User: What surface does this nanobody cover on its target, a UPF0033 domain-containing protein from Alphaproteobacteria? Both chains are numbered sequentially.
Target: MSEETLDCIGLLCPLPVLRARKRLLALPAGTILAVQASDPMAAIDLPHFCAEAGHDFLGELQGAGFTTYRIRRNAT
Starting nanobody: EVQLQASGGGLVQAGGSLRLSCAASRSIFDIQYDGWYRQAPGKQRELVASIDDDGFTYYPDSVKGRFAISRDNAENTVYLQMNSLKPEDTAVYYCNTLDDDDDRFWGQGTQVTVSS

Modelled complex:
């Protein structure tokens, strides 16, 4: 099971969601995308997007000045 | 230079509807997204709708199901349909386009006032 990172540090709403959506659609099912974002709205936006799109929101991990959100690409 | 013109605001009773328009003076090529933002007095400007280059729309929970963004490329116009309006939707509404070079183009605001 592969994992890829998407750098959204410094990007403001809605960009982390827009970038994550496009990257996930280009990845194989079951791939984990680690989205790094500093906008506080990402903590609300990314779980919501996952619920609507059917991706698995796996959780968040705080970093230095950003948070990493892990999302598993749903089955196609 | 591209100019955005927002219009369609006004006074409406709670539960009512308004349709905002944002016309560009000419086409903006290679966009990341078009968006609508609002700002109430004493609050920060917040996104209420976006539509990206693929046509994917995004809304925060506060307006989801009530607001709908759309784009007419032939008319260089982005719309915001606002339904089931509430007094807390009262704000100045602004349209914005972000292109692939990270240049932002803002429209002048249009006032929306929702009375109870």

Expert: It covers a mostly helical patch, where the target's nonpolar P14, L15, V17, L18 and F49 lie beside basic R19, R21 and K22 and acidic D45 and E52. All structures and binding effects here come from computation, not experiment.

User: The first design makes the binder substitutions F29D, Q32E and L98Y. In CDR1, F29 has no steady contact and Q32 hydrogen-bonds to target R19; L98 in CDR3 rests against L15. Would it bind less well than the starting baseline?

Expert: No, it is predicted to bind better, and becomes the baseline. D29 makes no steady contact, E32 and Y98 pack against L15, and both E32 and binder D102 form salt bridges with R19. Binder Y58 loses its contact with P14. Charge pairing plausibly helps, though no substitution is isolated.

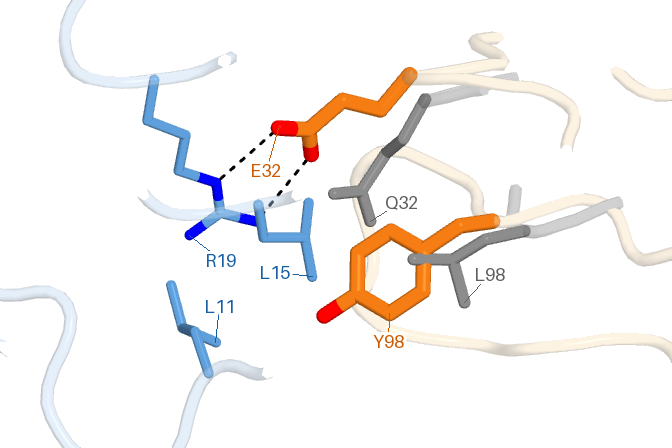
Q32E and L98Y near L11, L15 and R19, with old side chains gray, new ones orange and target residues blue. These views use one predicted model apiece and draw its polar contacts as dashes; the discussion ignores those that don't recur across predictions.

User: Binder F56, in CDR2, lies against target L18, R21 and F49, while D102 in CDR3 pairs with R19. Does it bind better with F56L and D102H?

Expert: No, far worse in the prediction, with no reliable pose. Leucine may fill the ring's space poorly, but the effects cannot be separated.

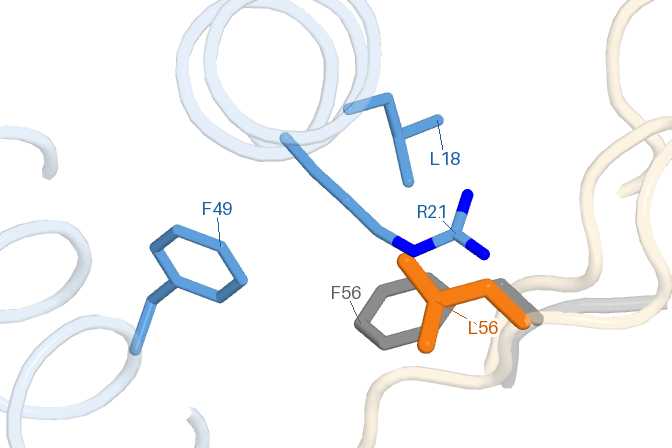
F56L, overlaid on the baseline pose, with target L18, R21 and F49.

User: Binder Y98 packs against target L15. Is Y98T predicted to bind more strongly?

Expert: No, it appears to bind more weakly. T98 has no steady contact, probably because threonine is too short to reach L15.

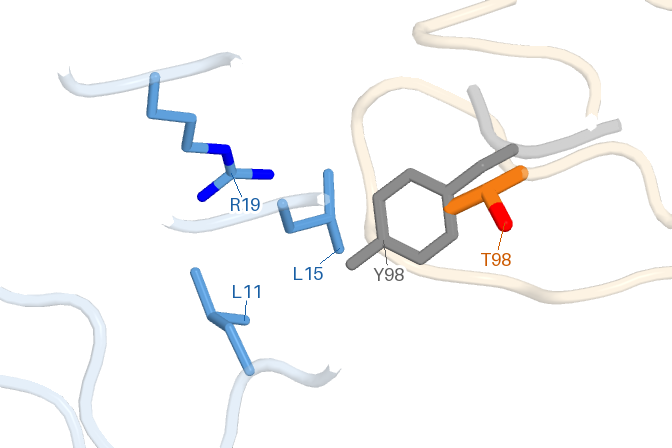
Y98T with target L11, L15 and R19.

User: In the binder's CDR2, S50 grazes target P14 and L18, and D53 pairs with K22; Y98 meets L15. True or false: S50P, D53M and Y98F together would outperform the baseline.

Expert: False, they are predicted to roughly tie, so the baseline stays. P50 and Y58 pack on P14 and F98 on L15, while M53 loses the salt bridge and binder D52 leaves L18. Gains and losses may cancel.

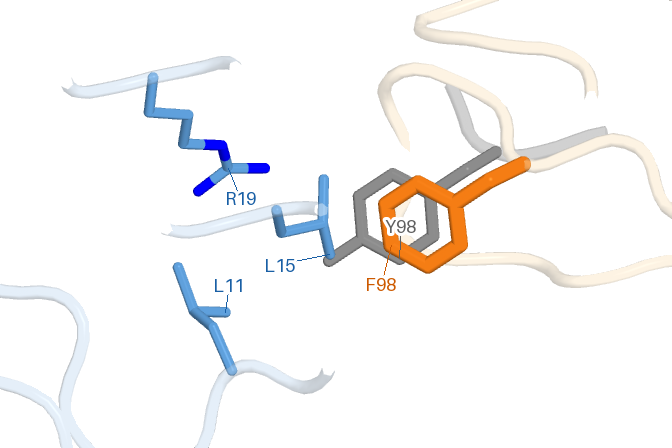
Y98F with target L11, L15 and R19.

User: Binder E32 and D102 pair with target R19, and D52 with R21; E32 also touches L15, and D52 touches L18. Would E32Q, D52Q and D102Y bind less well?

Expert: Yes, far less well by prediction, and no convincing complex emerges. Stripping these negative charges probably leaves the arginines poorly matched.

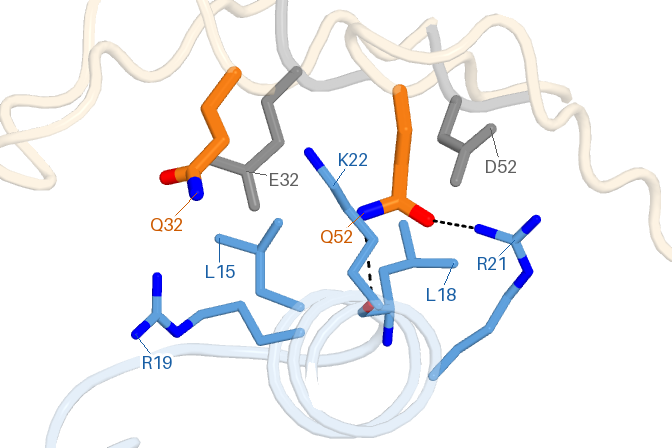
D52Q and E32Q with target L15, L18, R19, R21 and K22.

User: Binder S50 only brushes target P14 and L18. Is binding better with S50F?

Expert: No, computed binding is far worse, and the pose is uncertain. There may be no room for a phenyl ring.

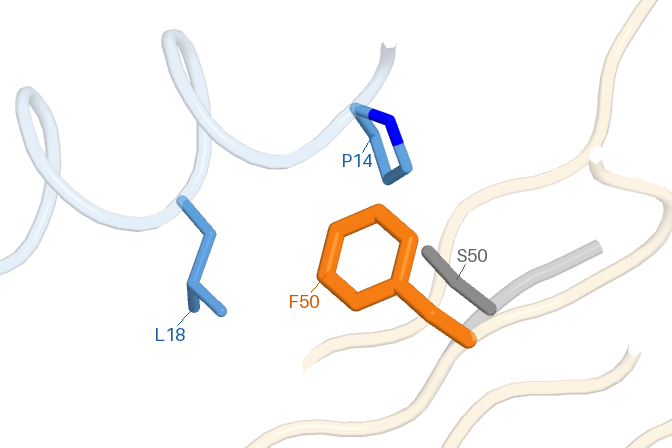
S50F with target P14 and L18.

User: Binder Y33, in CDR1, covers target P14, L15 and L18. F56 meets L18, R21 and F49, and D102 pairs with R19. Are Y33E, F56E and D102Q predicted to strengthen binding?

Expert: No, it appears far weaker, without a dependable pose. Burying carboxylates against nonpolar residues is probably costly, though no single substitution can be blamed.

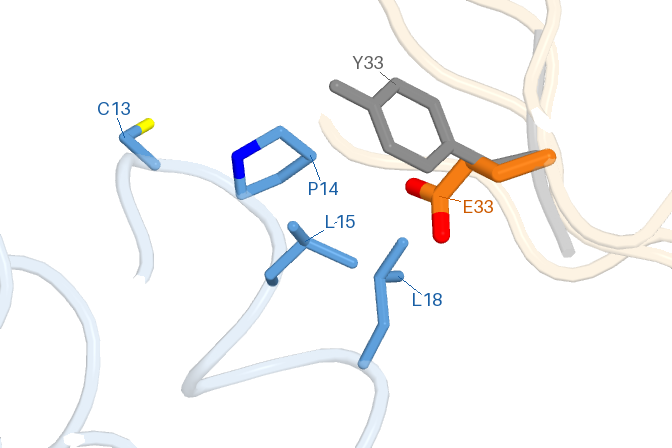
Y33E, overlaid on the baseline pose, with target C13, P14, L15 and L18.

User: True or false: S50H, replacing the binder serine that skims target P14 and L18, would outperform the baseline.

Expert: False, it is expected to fall far short, with its placement unresolved. Both aromatic rings fare badly here, whereas compact proline is tolerated in combination, suggesting a size limit.

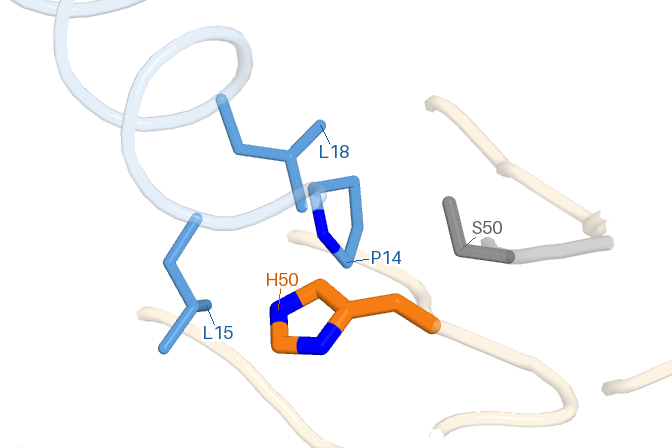
S50H with target P14, L15 and L18.

User: Binder R104, in CDR3, makes only glancing contact with target L15. Would R104E bind less well?

Expert: No, it is predicted to bind better, and becomes the baseline. E104 has no steady contact, so contacts do not explain the gain. The charge reversal might suit the target's basic patch at a distance.

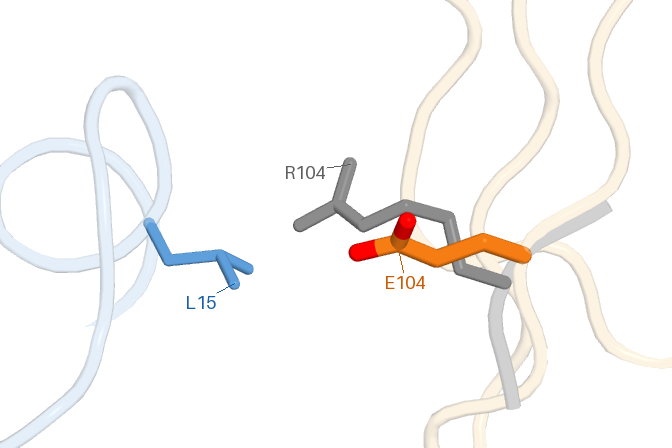
R104E with target L15.

User: Binder D54, in CDR2, forms a salt bridge with target R21. Is binding better with D54Y?

Expert: No, the prediction is far worse and gives no trustworthy pose. Tyrosine adds bulk and removes the charge; either could matter.

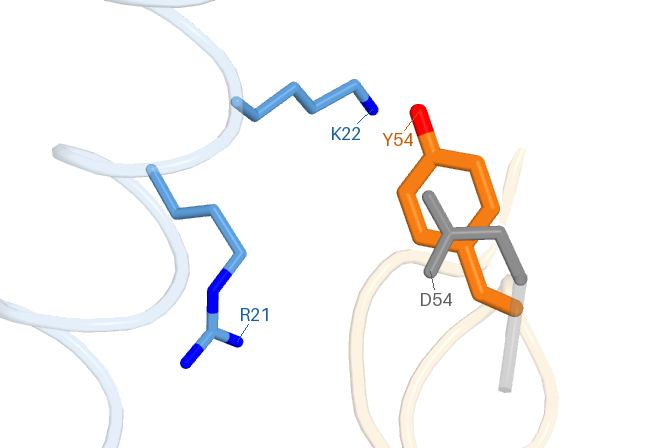
D54Y with target R21 and K22.

User: Is D54L, at that same partner of R21, predicted to bind more strongly?

Expert: No, it appears to bind far more weakly, again with no clear pose. Leucine is smaller than tyrosine but also uncharged, pointing toward the lost salt bridge.

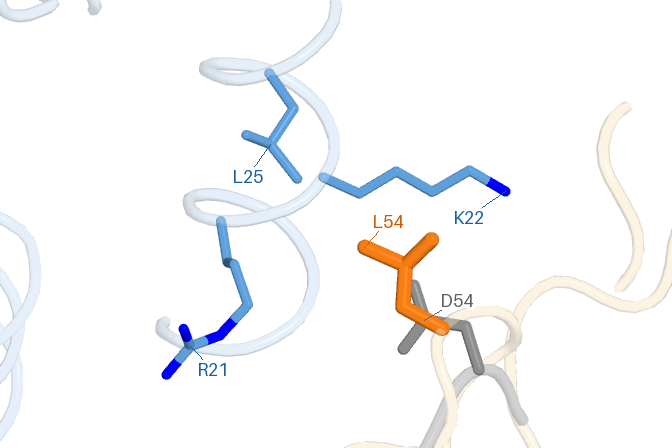
D54L with target R21, K22 and L25.

User: Binder F56 contacts target L18, R21 and F49, while Y58, also in CDR2, packs on V17 and D45 and hydrogen-bonds to D45. True or false: F56D with Y58G would outperform the baseline.

Expert: False, it is predicted to underperform badly, with no settled pose. Losing both rings probably removes much of the nonpolar packing.

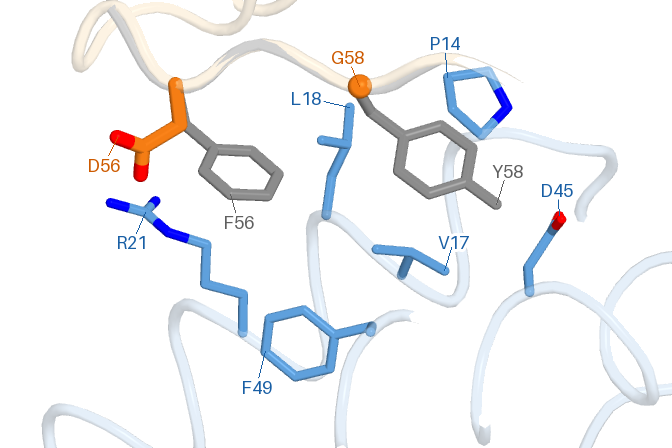
Y58G and F56D, overlaid on the baseline pose, with target P14, V17, L18, R21, D45 and F49.

User: Binder Y33 spans target P14, L15 and L18, and Y98 meets L15. Would Y33I with Y98F bind less well?

Expert: Yes, far less well in the model, which cannot place it reliably. Since Y98F is tolerated in another combination, Y33I is the likelier cause; branched isoleucine may not replace a flat ring.

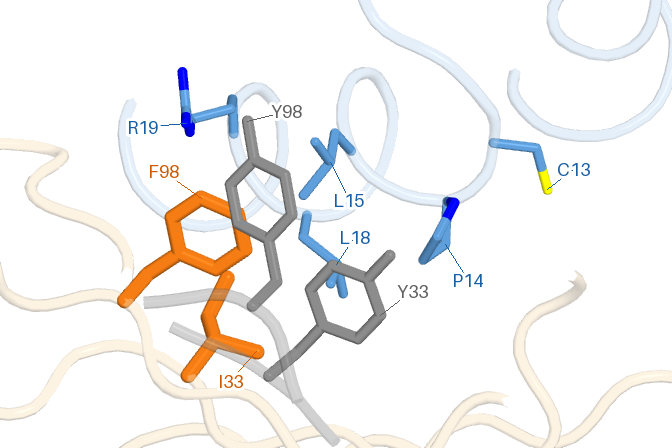
Y33I and Y98F with target C13, P14, L15, L18 and R19.

User: Binder D54 pairs with target R21, and Y98 lies on L15. Is binding better with D54N and Y98G?

Expert: No, it is computed to be far worse, and the pose is doubtful. Asparagine keeps aspartate's shape without its charge, and glycine has no side chain for L15. Either loss could contribute.

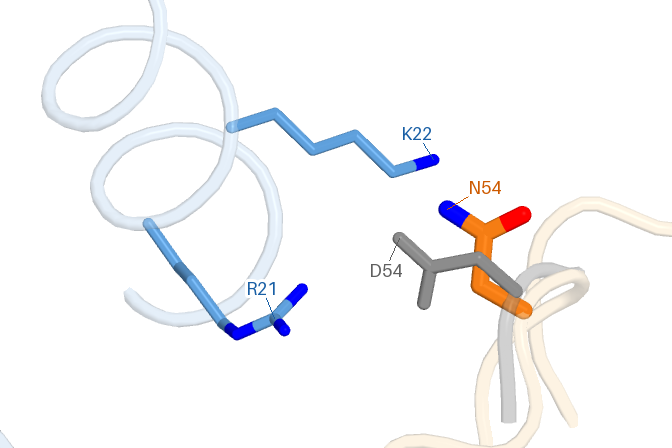
D54N with target R21 and K22.

User: Is F56M, replacing the binder ring against target L18, R21 and F49, predicted to bind more strongly?

Expert: No, it appears far weaker, with no credible pose. Methionine is also hydrophobic, so this lone substitution suggests the ring's shape matters.

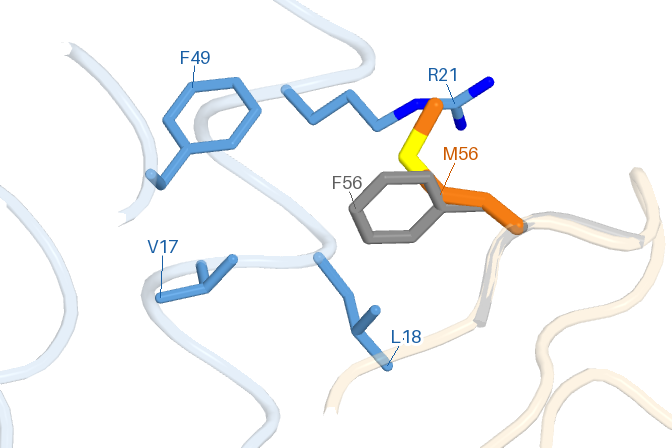
F56M, overlaid on the baseline pose, with target V17, L18, R21 and F49.

User: Binder D102 has a salt bridge to target R19. True or false: D102S would outperform the baseline.

Expert: False, the predictions are about level, and D102 stays. S102 just grazes R19. This bridge seems dispensable, perhaps because E32 also pairs with R19, so the earlier losses involving D102 may stem mainly from the accompanying substitutions.

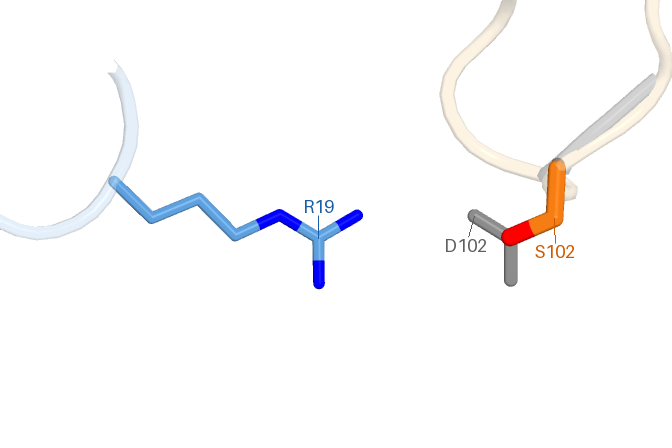
D102S with target R19.

User: Binder Y33 covers target P14, L15 and L18, Y58 meets V17 and D45, and Y98 touches L15. Would Y33E, Y58F and Y98M bind less well?

Expert: Yes, predicted binding drops sharply, leaving no assured pose. Every design replacing Y33 fares this way, making Y33E a suspect, although it is never tested alone.

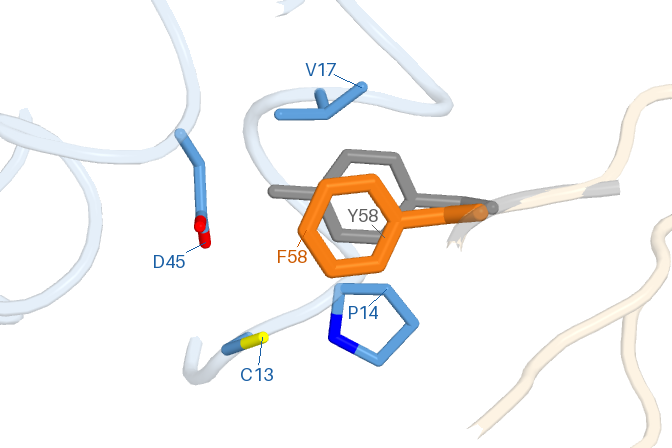
Y58F, overlaid on the baseline pose, with target C13, P14, V17 and D45.

User: Binder Y58 packs on target V17 and D45 and hydrogen-bonds to D45, while D100 in CDR3 has no steady contact. Is binding better with Y58F and D100Y?

Expert: Yes, it is predicted to be better, and both carry forward. F58 keeps the packing without the hydrogen bond, Y100 hydrogen-bonds to K22, and the binder's framework D61 loses its bond to H48. Tyrosine's longer reach may help, but neither substitution can take sole credit.

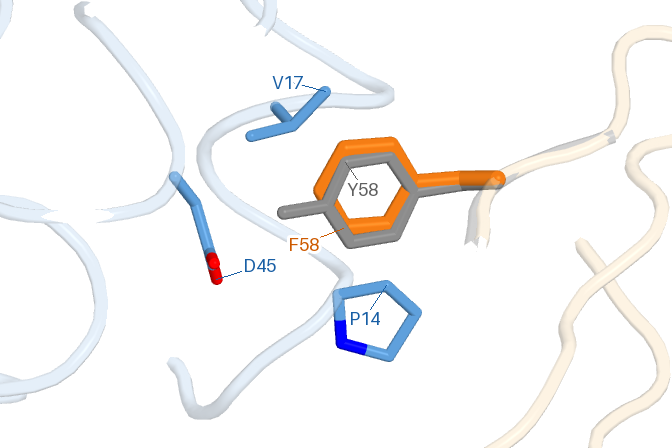
Y58F with target P14, V17 and D45.

User: Which design is best overall?

Expert: That one, with F29D, Q32E, Y58F, L98Y, D100Y and R104E. It is predicted to bind far better than the start, with a confidently modelled interface.
Final sequence: EVQLQASGGGLVQAGGSLRLSCAASRSIDDIEYDGWYRQAPGKQRELVASIDDDGFTFYPDSVKGRFAISRDNAENTVYLQMNSLKPEDTAVYYCNTYDYDDDEFWGQGTQVTVSS

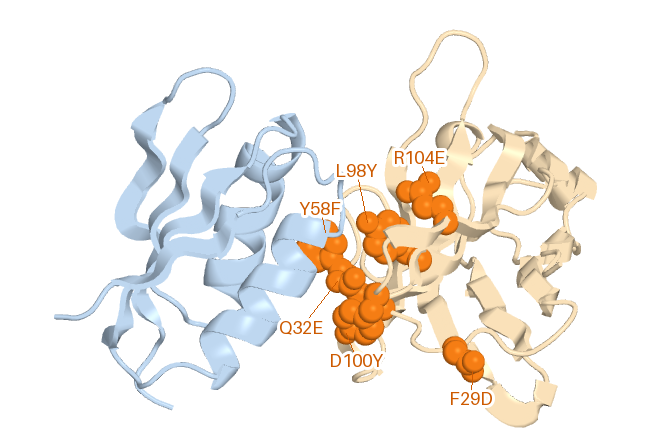
The final complex, with the target pale blue, the binder pale orange and side chains that differ from the start as orange spheres.

User: What does this target want from a binder?

Expert: The predictions favor aromatic rings over its nonpolar patch: binder Y33 on P14, L15 and L18, F56 on L18, R21 and F49, and F58 on V17 and D45, where a hydroxyl seems optional. Position 98 suits a side chain large enough to reach L15. Framework L47 and K64, never varied, meet the target's C13 and P14, and its E52, respectively.

Around that patch, they favor acidic partners for the arginines, most clearly binder D54 for R21, with D52 and E32 supported only in combinations. The bridges from D53 and D102 seem more negotiable. Glutamate is preferred to arginine at 104, and Y100 offers target K22 a hydrogen bond.

They argue against aromatic bulk at binder position 50, uncharged residues at 54, short side chains at 98, and giving up the ring at 56 or, less certainly, 33.